# Variants of a minibinder against the ppk18 response regulatory domain

The target was the response regulatory domain of the serine/threonine-protein kinase ppk18 from Schizosaccharomyces pombe.

Target sequence: KALICVSKLNLFSELIKLLKSYKFQVSIVTDEDKMLRTLMADEKFSIIFLQLDLTRVSGVSILKIVRSSNCANRNTPAIALTPTRIDINAAIPRMFDGRLYLPINAFLLRGYIARLC

Starting binder sequence: SRGERAARMIAFLEDIAFGSDDPEEAARTLLRILRKSKDSFIRRVAVYYIQYNISRIKDKRVRKRLIRDLQRLTSRSKKLRKIVRKHARRYEND

Predicted starting complex, target first:
């Protein structure tokens, strides 16, 4: 199972398509409160794709809550999604296990899946 | 905008929750903000940050008191009550 947490689904349709082609069951959440509820619930995902630039809360803050909580997804691998490249020295927190930019690099995605799943 | 104000409030809550080495004071401060907030999303984030800090308090009496305060402040929301009760169960035997 893969969880995709993004504000605008249409920007990430290629990610969804690629994950489905890799035989993942894909869950998609676009509401920031539902993102937190889903991650803090009892369902454990194999990997999380989490957009950093959300409207009411950053993806960084969401992951901080998850990592600091005693929940099923406390240690689930998390990949940061950023629509544009940002400085590698910028504060993409080390708590993320990887990052993807648009357009989605399928080679890089497959590498994350092989290593983290 | 409303999104920007929410983001600033969340950042402020985050600074309190993770920026202090005194989890009791952090929890008390976050409880005061929870009491004043009417935004359901901000209230949910505050609850998670309060629970994080309560879990770091060693004094059982203080933990029990703060859990009770959190339960009182969230009693009108079924969703928040569920979250708060689940966390509180970990400390029932304090």
């Amino acid at each position: 199972k893969a969880l995709i947490c993004v504000s605008k689904l249409n920007l990430f349709s290629e990610l969804i398509k690629l994950l489905k082609s890799y035989k993942f069951q894909v869950s998609i959440v676009t509401d920031e409160d539902k993102m937190l509820r889903t991650l803090m619930a009892d369902e454990k995902f194999s990997i999380i794709f989490l957009q950093l630039d959300l409207t009411r809360v950053s993806g960084v803050s969401i992951l901080k809550i998850v990592r600091s909580s005693n929940c099923a997804n406390r240690n689930t691998p998390a990949i940061a999604l950023t629509p544009t490249r940002i400085d590698i020295n910028a504060a993409i927190p080390r708590m993320f296990d990887g990052r993807l930019y648009l357009p989605i690099n399928a080679f890089l995605l497959r590498g994350y899946i092989a290593r983290l799943c | 905008s409303r999104g920007e104000r929410a983001a600033r409030m969340i950042a402020f809550l985050e600074d309190i929750a993770f920026g202090s080495d005194d989890p009791e004071e952090a929890a008390r401060t976050l409880l005061r903000i929870l009491r004043k907030s009417k935004d359901s999303f901000i209230r949910r984030v505050a609850v998670y940050y309060i629970q994080y800090n309560i879990s770091r308090i060693k004094d059982k009496r203080v933990r029990k008191r703060l859990i009770r305060d959190l339960q009182r402040l969230t009693s009108r929301s079924k969703k928040l009550r569920k979250i708060v009760r689940k966390h509180a169960r970990r400390y029932e035997n304090d």

Every structure and effect described here was computed, and none has been confirmed by experiment.

1. Phe18Tyr, in helix 1 of the starting binder, greatly reduced predicted binding. Phe18 had rested against target Lys64 and Ser68, whereas the variant could not be placed reliably on the target. Tyrosine adds only a hydroxyl, and the contacts did not explain so large a loss. The starting design remained the current lead.

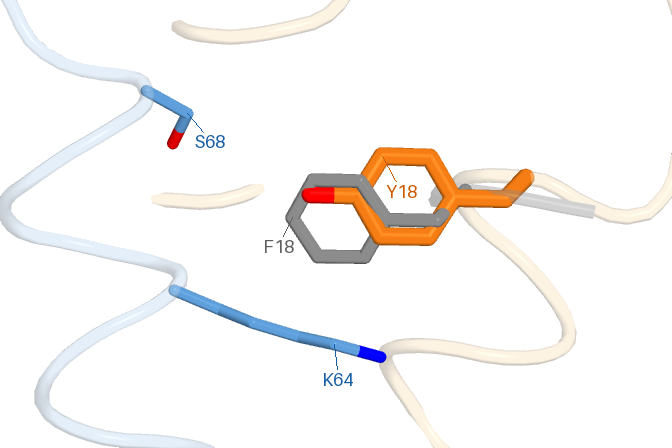
Phe18Tyr is overlaid on the starting pose, with the old side chain in gray, the new one in orange, and target Lys64 and Ser68 in blue. Each close-up shows one of several predicted models, with close polar atoms joined by dashes; the discussion ignores those that don't recur across predictions.

2. Phe18Met was predicted to be very harmful as well. A flexible chain replaced the flat ring beside target Lys64 and Ser68, and no dependable binding mode emerged. Hydrophobic character alone was apparently not enough here.

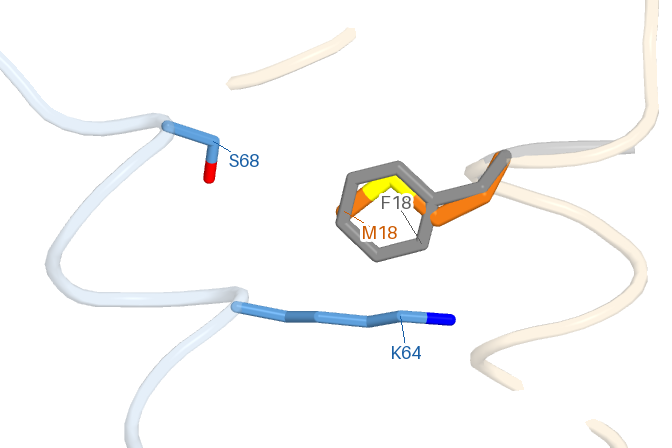
Phe18Met is overlaid on the starting pose beside target Lys64 and Ser68.

3. Ala6Trp, in helix 1, reduced predicted binding. The alanine methyl had touched target Arg56, and with tryptophan the binder's placement became uncertain. A spot that accommodated a methyl may have lacked room for an indole ring.

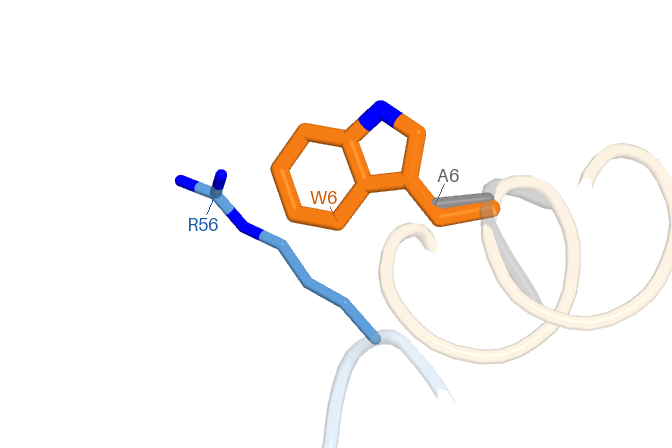
Ala6Trp is shown with target Arg56.

4. Tyr48Arg, in helix 3, was expected to hurt badly. Tyr48 had covered a hydrophobic patch formed by target Leu36, Met40 and Ile65, and the variant gave no trustworthy complex. A charged, flexible side chain was probably a poor substitute for an aromatic ring on this nonpolar surface.

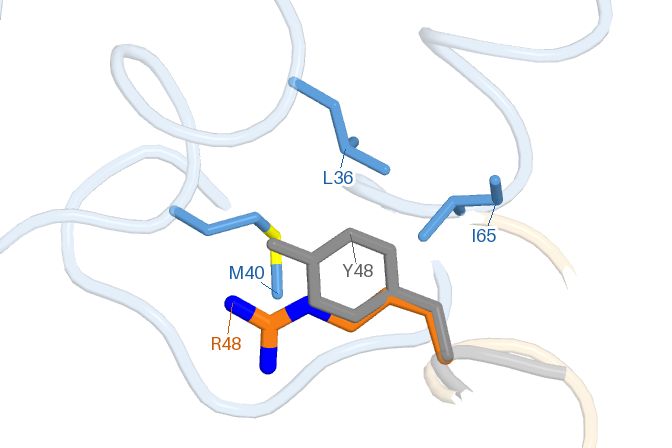
Tyr48Arg is shown with target Leu36, Met40 and Ile65.

5. Tyr48Arg combined with Lys86Arg, in helix 5, sharply reduced predicted binding. In the current lead, Lys86 formed a salt bridge with target Asp42. Arginine kept that positive charge, but the ring at position 48 was again missing and the binding mode was unresolved. Tyr48Arg had done similar harm alone, so little could be inferred about Lys86Arg.

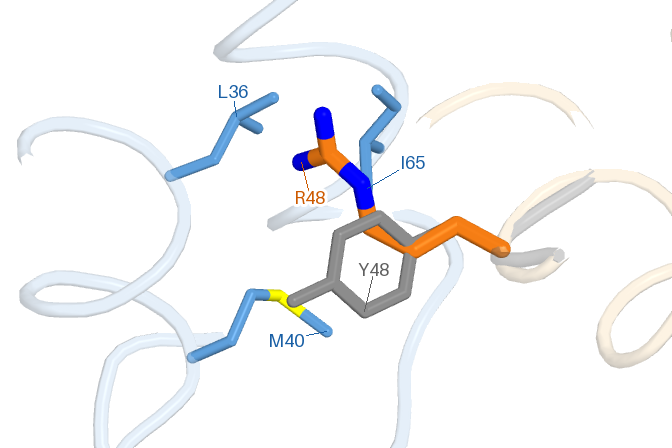
Tyr48Arg is superimposed on the starting pose near target Leu36, Met40 and Ile65.

6. Ile10Tyr and Glu14Gly, both in helix 1, were together predicted to be very harmful. Ile10 had contacted target Val57, while Glu14 had hydrogen-bonded to target Ser61 and lain against target Lys64 in a salt bridge. The variant had no reliable placement. Glycine cannot supply those polar contacts and tends to weaken helices, and tyrosine may have crowded the interface, but the two effects could not be separated.

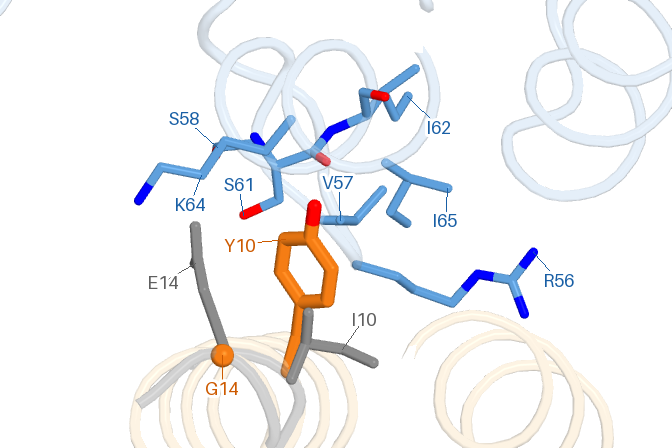
Ile10Tyr and Glu14Gly are overlaid on the starting pose near target Val57, Ser61 and Lys64.

7. With Phe18Asp, predicted binding was reduced. The ring against target Lys64 and Ser68 was gone, and the modelled complex was uncertain. The loss was smaller than with tyrosine or methionine, perhaps because a carboxylate could attract that lysine, although no such contact was established.

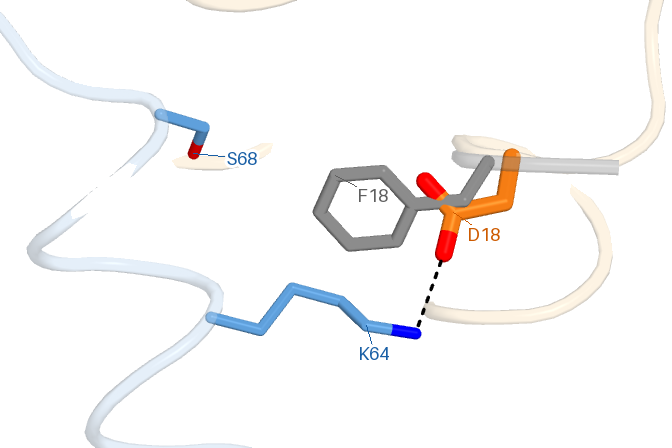
Phe18Asp is shown with target Lys64 and Ser68.

8. Phe41Tyr, in helix 3, was expected to hurt severely. Phe41 had nestled among target Asp33, Leu36, Arg56 and Val57, and the variant found no convincing fit. The added hydroxyl may have lacked space or a hydrogen-bond partner in this site. The starting design was still the current lead.

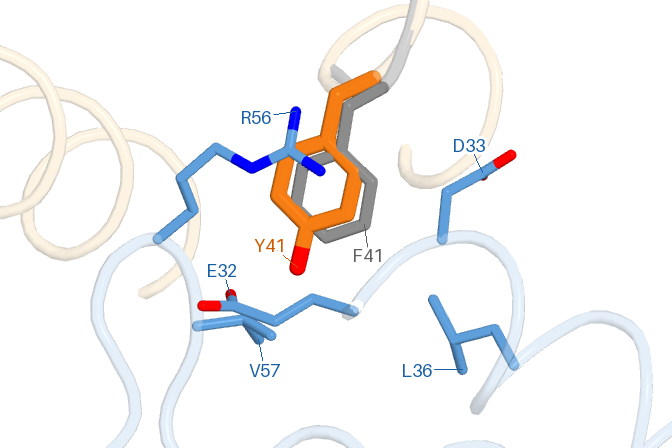
Phe41Tyr is overlaid on the starting pose among target Asp33, Leu36, Arg56 and Val57.

9. Ala7Lys, in helix 1, greatly improved predicted binding and was carried forward. Alanine had only grazed Thr55 and Arg56 in a target loop. Lysine lay along Thr55, Arg56 and Val57 of that loop and hydrogen-bonded to the backbone of target Leu54, while its own backbone bonded to that of Arg56. A long side chain with a polar tip seemed to anchor helix 1 to a surface that alanine could scarcely reach.

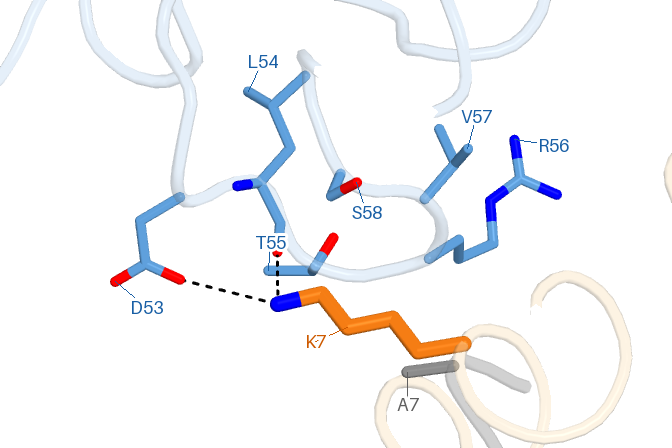
Ala7Lys is shown with target residues Asp53 through Ser58.

10. Phe18Tyr with Ile57Val improved predicted binding, and both changes entered the current lead. Before the change, Phe18 touched only target Ser68; Tyr18 contacted target Lys64 and Ser68 and hydrogen-bonded to the serine. Binder position 57, in a loop, made no consistent target contact with either side chain, and binder Val45 lost its contact with target Ile65. The hydrogen bond was a plausible source of the gain, but neither change was isolated on this background. Since Phe18Tyr had been harmful in trial 1, its effect apparently depended on Lys7, binder Val57 or both.

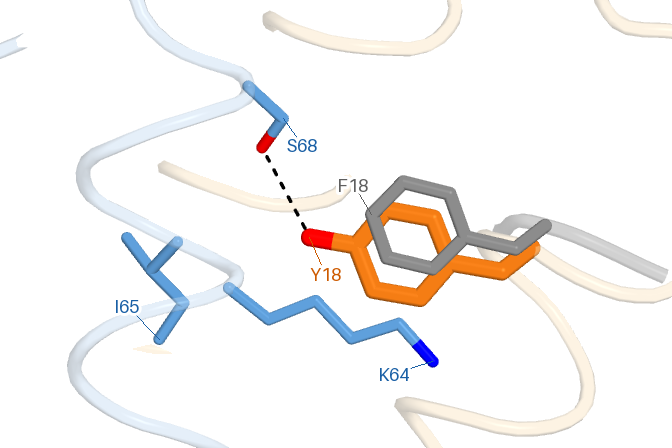
Phe18Tyr is shown with target Lys64, Ile65 and Ser68.

11. Tyr52Thr, in helix 3, was predicted to be harmful and was not kept. Tyr52 had leaned on target Ser68, and threonine hydrogen-bonded to that residue instead. The new bond apparently did not make up for the broad surface of the ring.

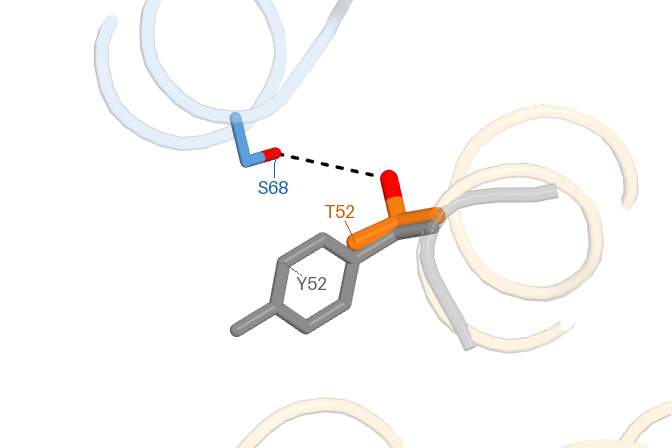
Tyr52Thr is shown with target Ser68.

12. Gly3Asn and Ile10Gln, in helix 1, together left predicted binding far below that of the current lead. Gly3 had made only marginal contact with target Thr55 and Arg56, while Ile10 had sat against target Val57. The variant could not be positioned with confidence. Loss of that nonpolar pairing would fit both this trial and trial 6, although Ile10 was never changed alone.

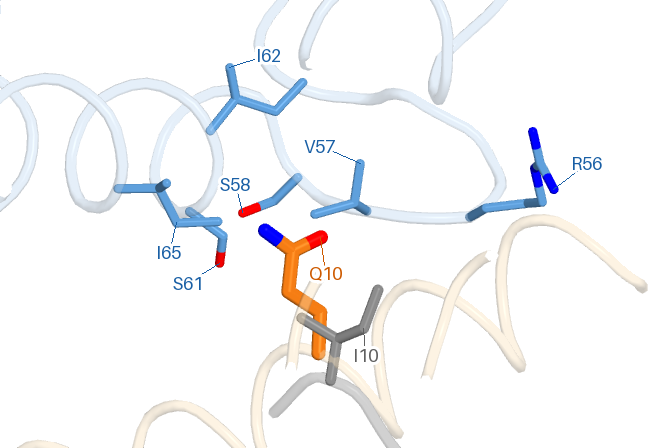
Ile10Gln is overlaid on the earlier pose near target Val57, Ser61 and Ile62.

13. The reversion Lys7Ala greatly reduced predicted binding, so Lys7 stayed. It removed the side chain that had run along target Thr55, Arg56 and Val57 and reached the backbone of target Leu54, leaving no well-defined complex. Even with Tyr18 present, the binder appeared to rely on this hold on the loop.

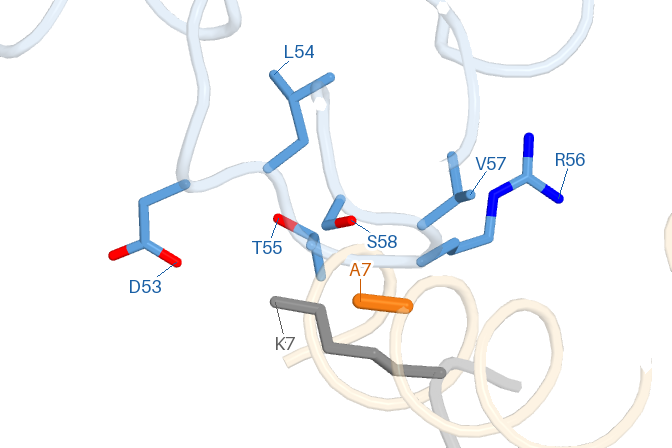
Lys7Ala is superimposed on the earlier pose beside target Asp53 through Ser58.

14. Phe41Leu was expected to hurt and was not retained. Leucine kept the contacts with target Asp33, Arg56 and Val57 but lost those the ring had made with target Glu32 and Leu36. Elsewhere, binder Glu14 gained packing against target Lys64, binder Asp39 formed a salt bridge with target Arg56, and binder Val45 again touched target Ile65. These additions did not compensate. Together with trial 8, the result suggested a site suited to the size and nonpolar ring of phenylalanine.

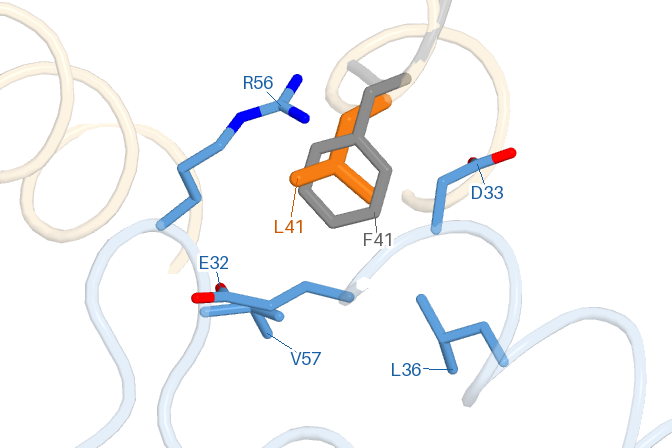
Phe41Leu is shown among target Glu32, Asp33, Leu36, Arg56 and Val57.

15. Lys7His paired with Tyr48Phe was predicted to be very harmful, and the current lead stood. The variant's placement was too uncertain to assign contacts. Histidine, shorter and stiffer than lysine, may have failed to follow the target loop, while phenylalanine removed the hydroxyl from the ring over target Leu36, Met40 and Ile65. Either change, or both, could have been responsible.

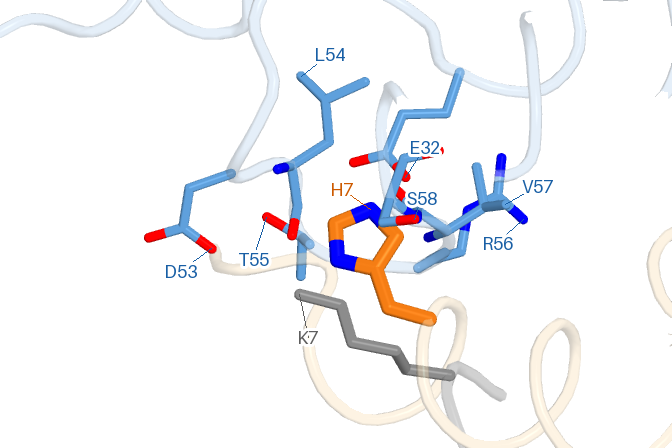
Lys7His is overlaid on the earlier pose near target Glu32 and Asp53 through Ser58.

16. Arg44Leu, in helix 3, was predicted to be helpful and joined the current lead. Arg44 had formed a salt bridge with target Asp33 but had also held its positive charge close to target Arg37. Leucine still touched both residues and added target Leu36. Relief of repulsion and extra nonpolar contact probably outweighed the lost salt bridge. In helix 5, binder Lys79 and Ile83 now rested against target Arg37, and binder Arg90 gained a hydrogen bond to the backbone of target Asn70.

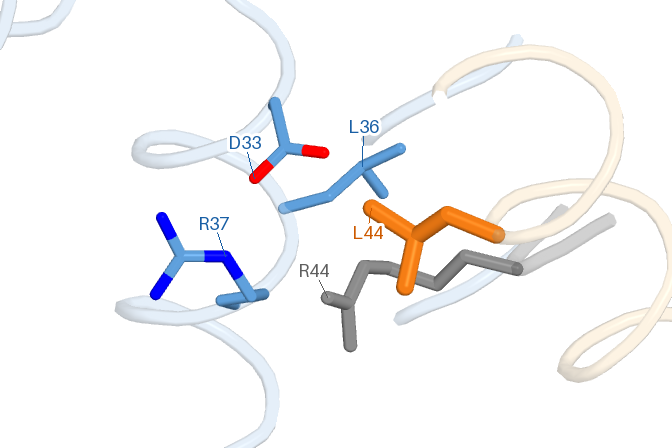
Arg44Leu is shown with target Asp33, Leu36 and Arg37.

17. Glu14Trp reduced predicted binding by a wide margin and was dropped. Glutamate had supplied a hydrogen bond to target Ser61 and a salt bridge to target Lys64, and the variant lacked a credible binding mode. A bulky, uncharged indole was probably ill suited to this polar pair, consistent with the loss when glycine was introduced here in trial 6.

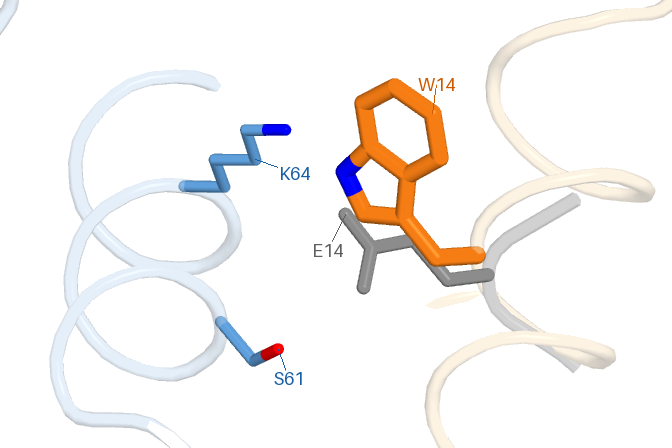
Glu14Trp is shown with target Ser61 and Lys64.

18. Lys7Gln left predicted binding essentially unchanged, and the current lead kept Lys7. Glutamine lacked the salt bridge that lysine by then made with target Asp53, but it preserved the other loop contacts and added a hydrogen bond to the backbone of target Thr55. Binder Tyr18 lost its packing against target Ser68, and binder Arg90 its hydrogen bond to target Asn70. Reach and hydrogen bonding thus seemed to matter more than charge at position 7.

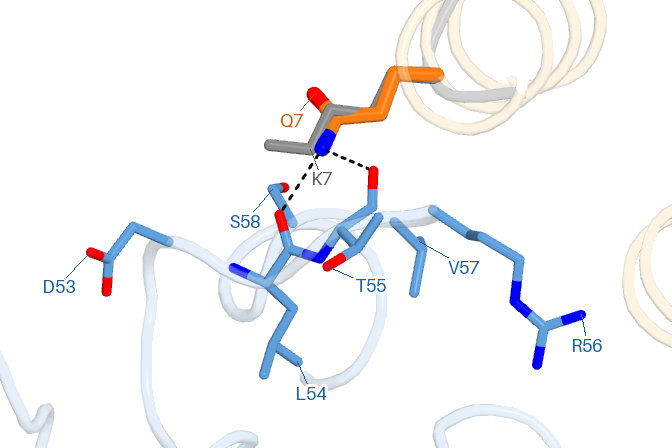
Lys7Gln is shown with target residues Asp53 through Ser58.

The best design overall came from trial 16 and carried Ala7Lys, Phe18Tyr, Arg44Leu and Ile57Val. Its predicted binding was greatly improved over the start, and its interface was modelled with confidence.

Final binder sequence: SRGERAKRMIAFLEDIAYGSDDPEEAARTLLRILRKSKDSFIRLVAVYYIQYNISRVKDKRVRKRLIRDLQRLTSRSKKLRKIVRKHARRYEND

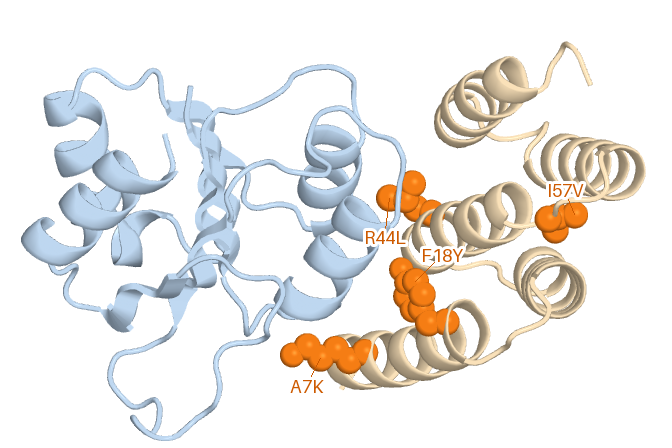
The final complex is shown with the target in pale blue, the binder in pale orange, and side chains that differ from the start as orange spheres.

In binder helix 1, the predictions favored a long, flexible hydrogen-bond donor at position 7, lysine or glutamine, to engage the target loop from Leu54 to Val57. They also favored a small residue at position 6 and glutamate at 14, facing target Ser61 and Lys64. Isoleucine at 10 was supported only by paired changes. At position 18, beside target Ser68, phenylalanine was preferred at the start, and tyrosine only in the company of Ala7Lys and Ile57Val.

In helix 3, the predictions favored phenylalanine at 41, leucine over arginine at 44, and tyrosines at 48, over target Met40 and Ile65, and at 52, against target Ser68. Binder Tyr49, Lys79, Ile83, Lys86 and Arg90 completed the modelled interface but were never tested individually. The changes to avoid, by these predictions, were alanine at 7, tryptophan at 6 or 14, a hydroxyl on the ring at 41, and loss of the aromatic ring at 18, 41, 48 or 52.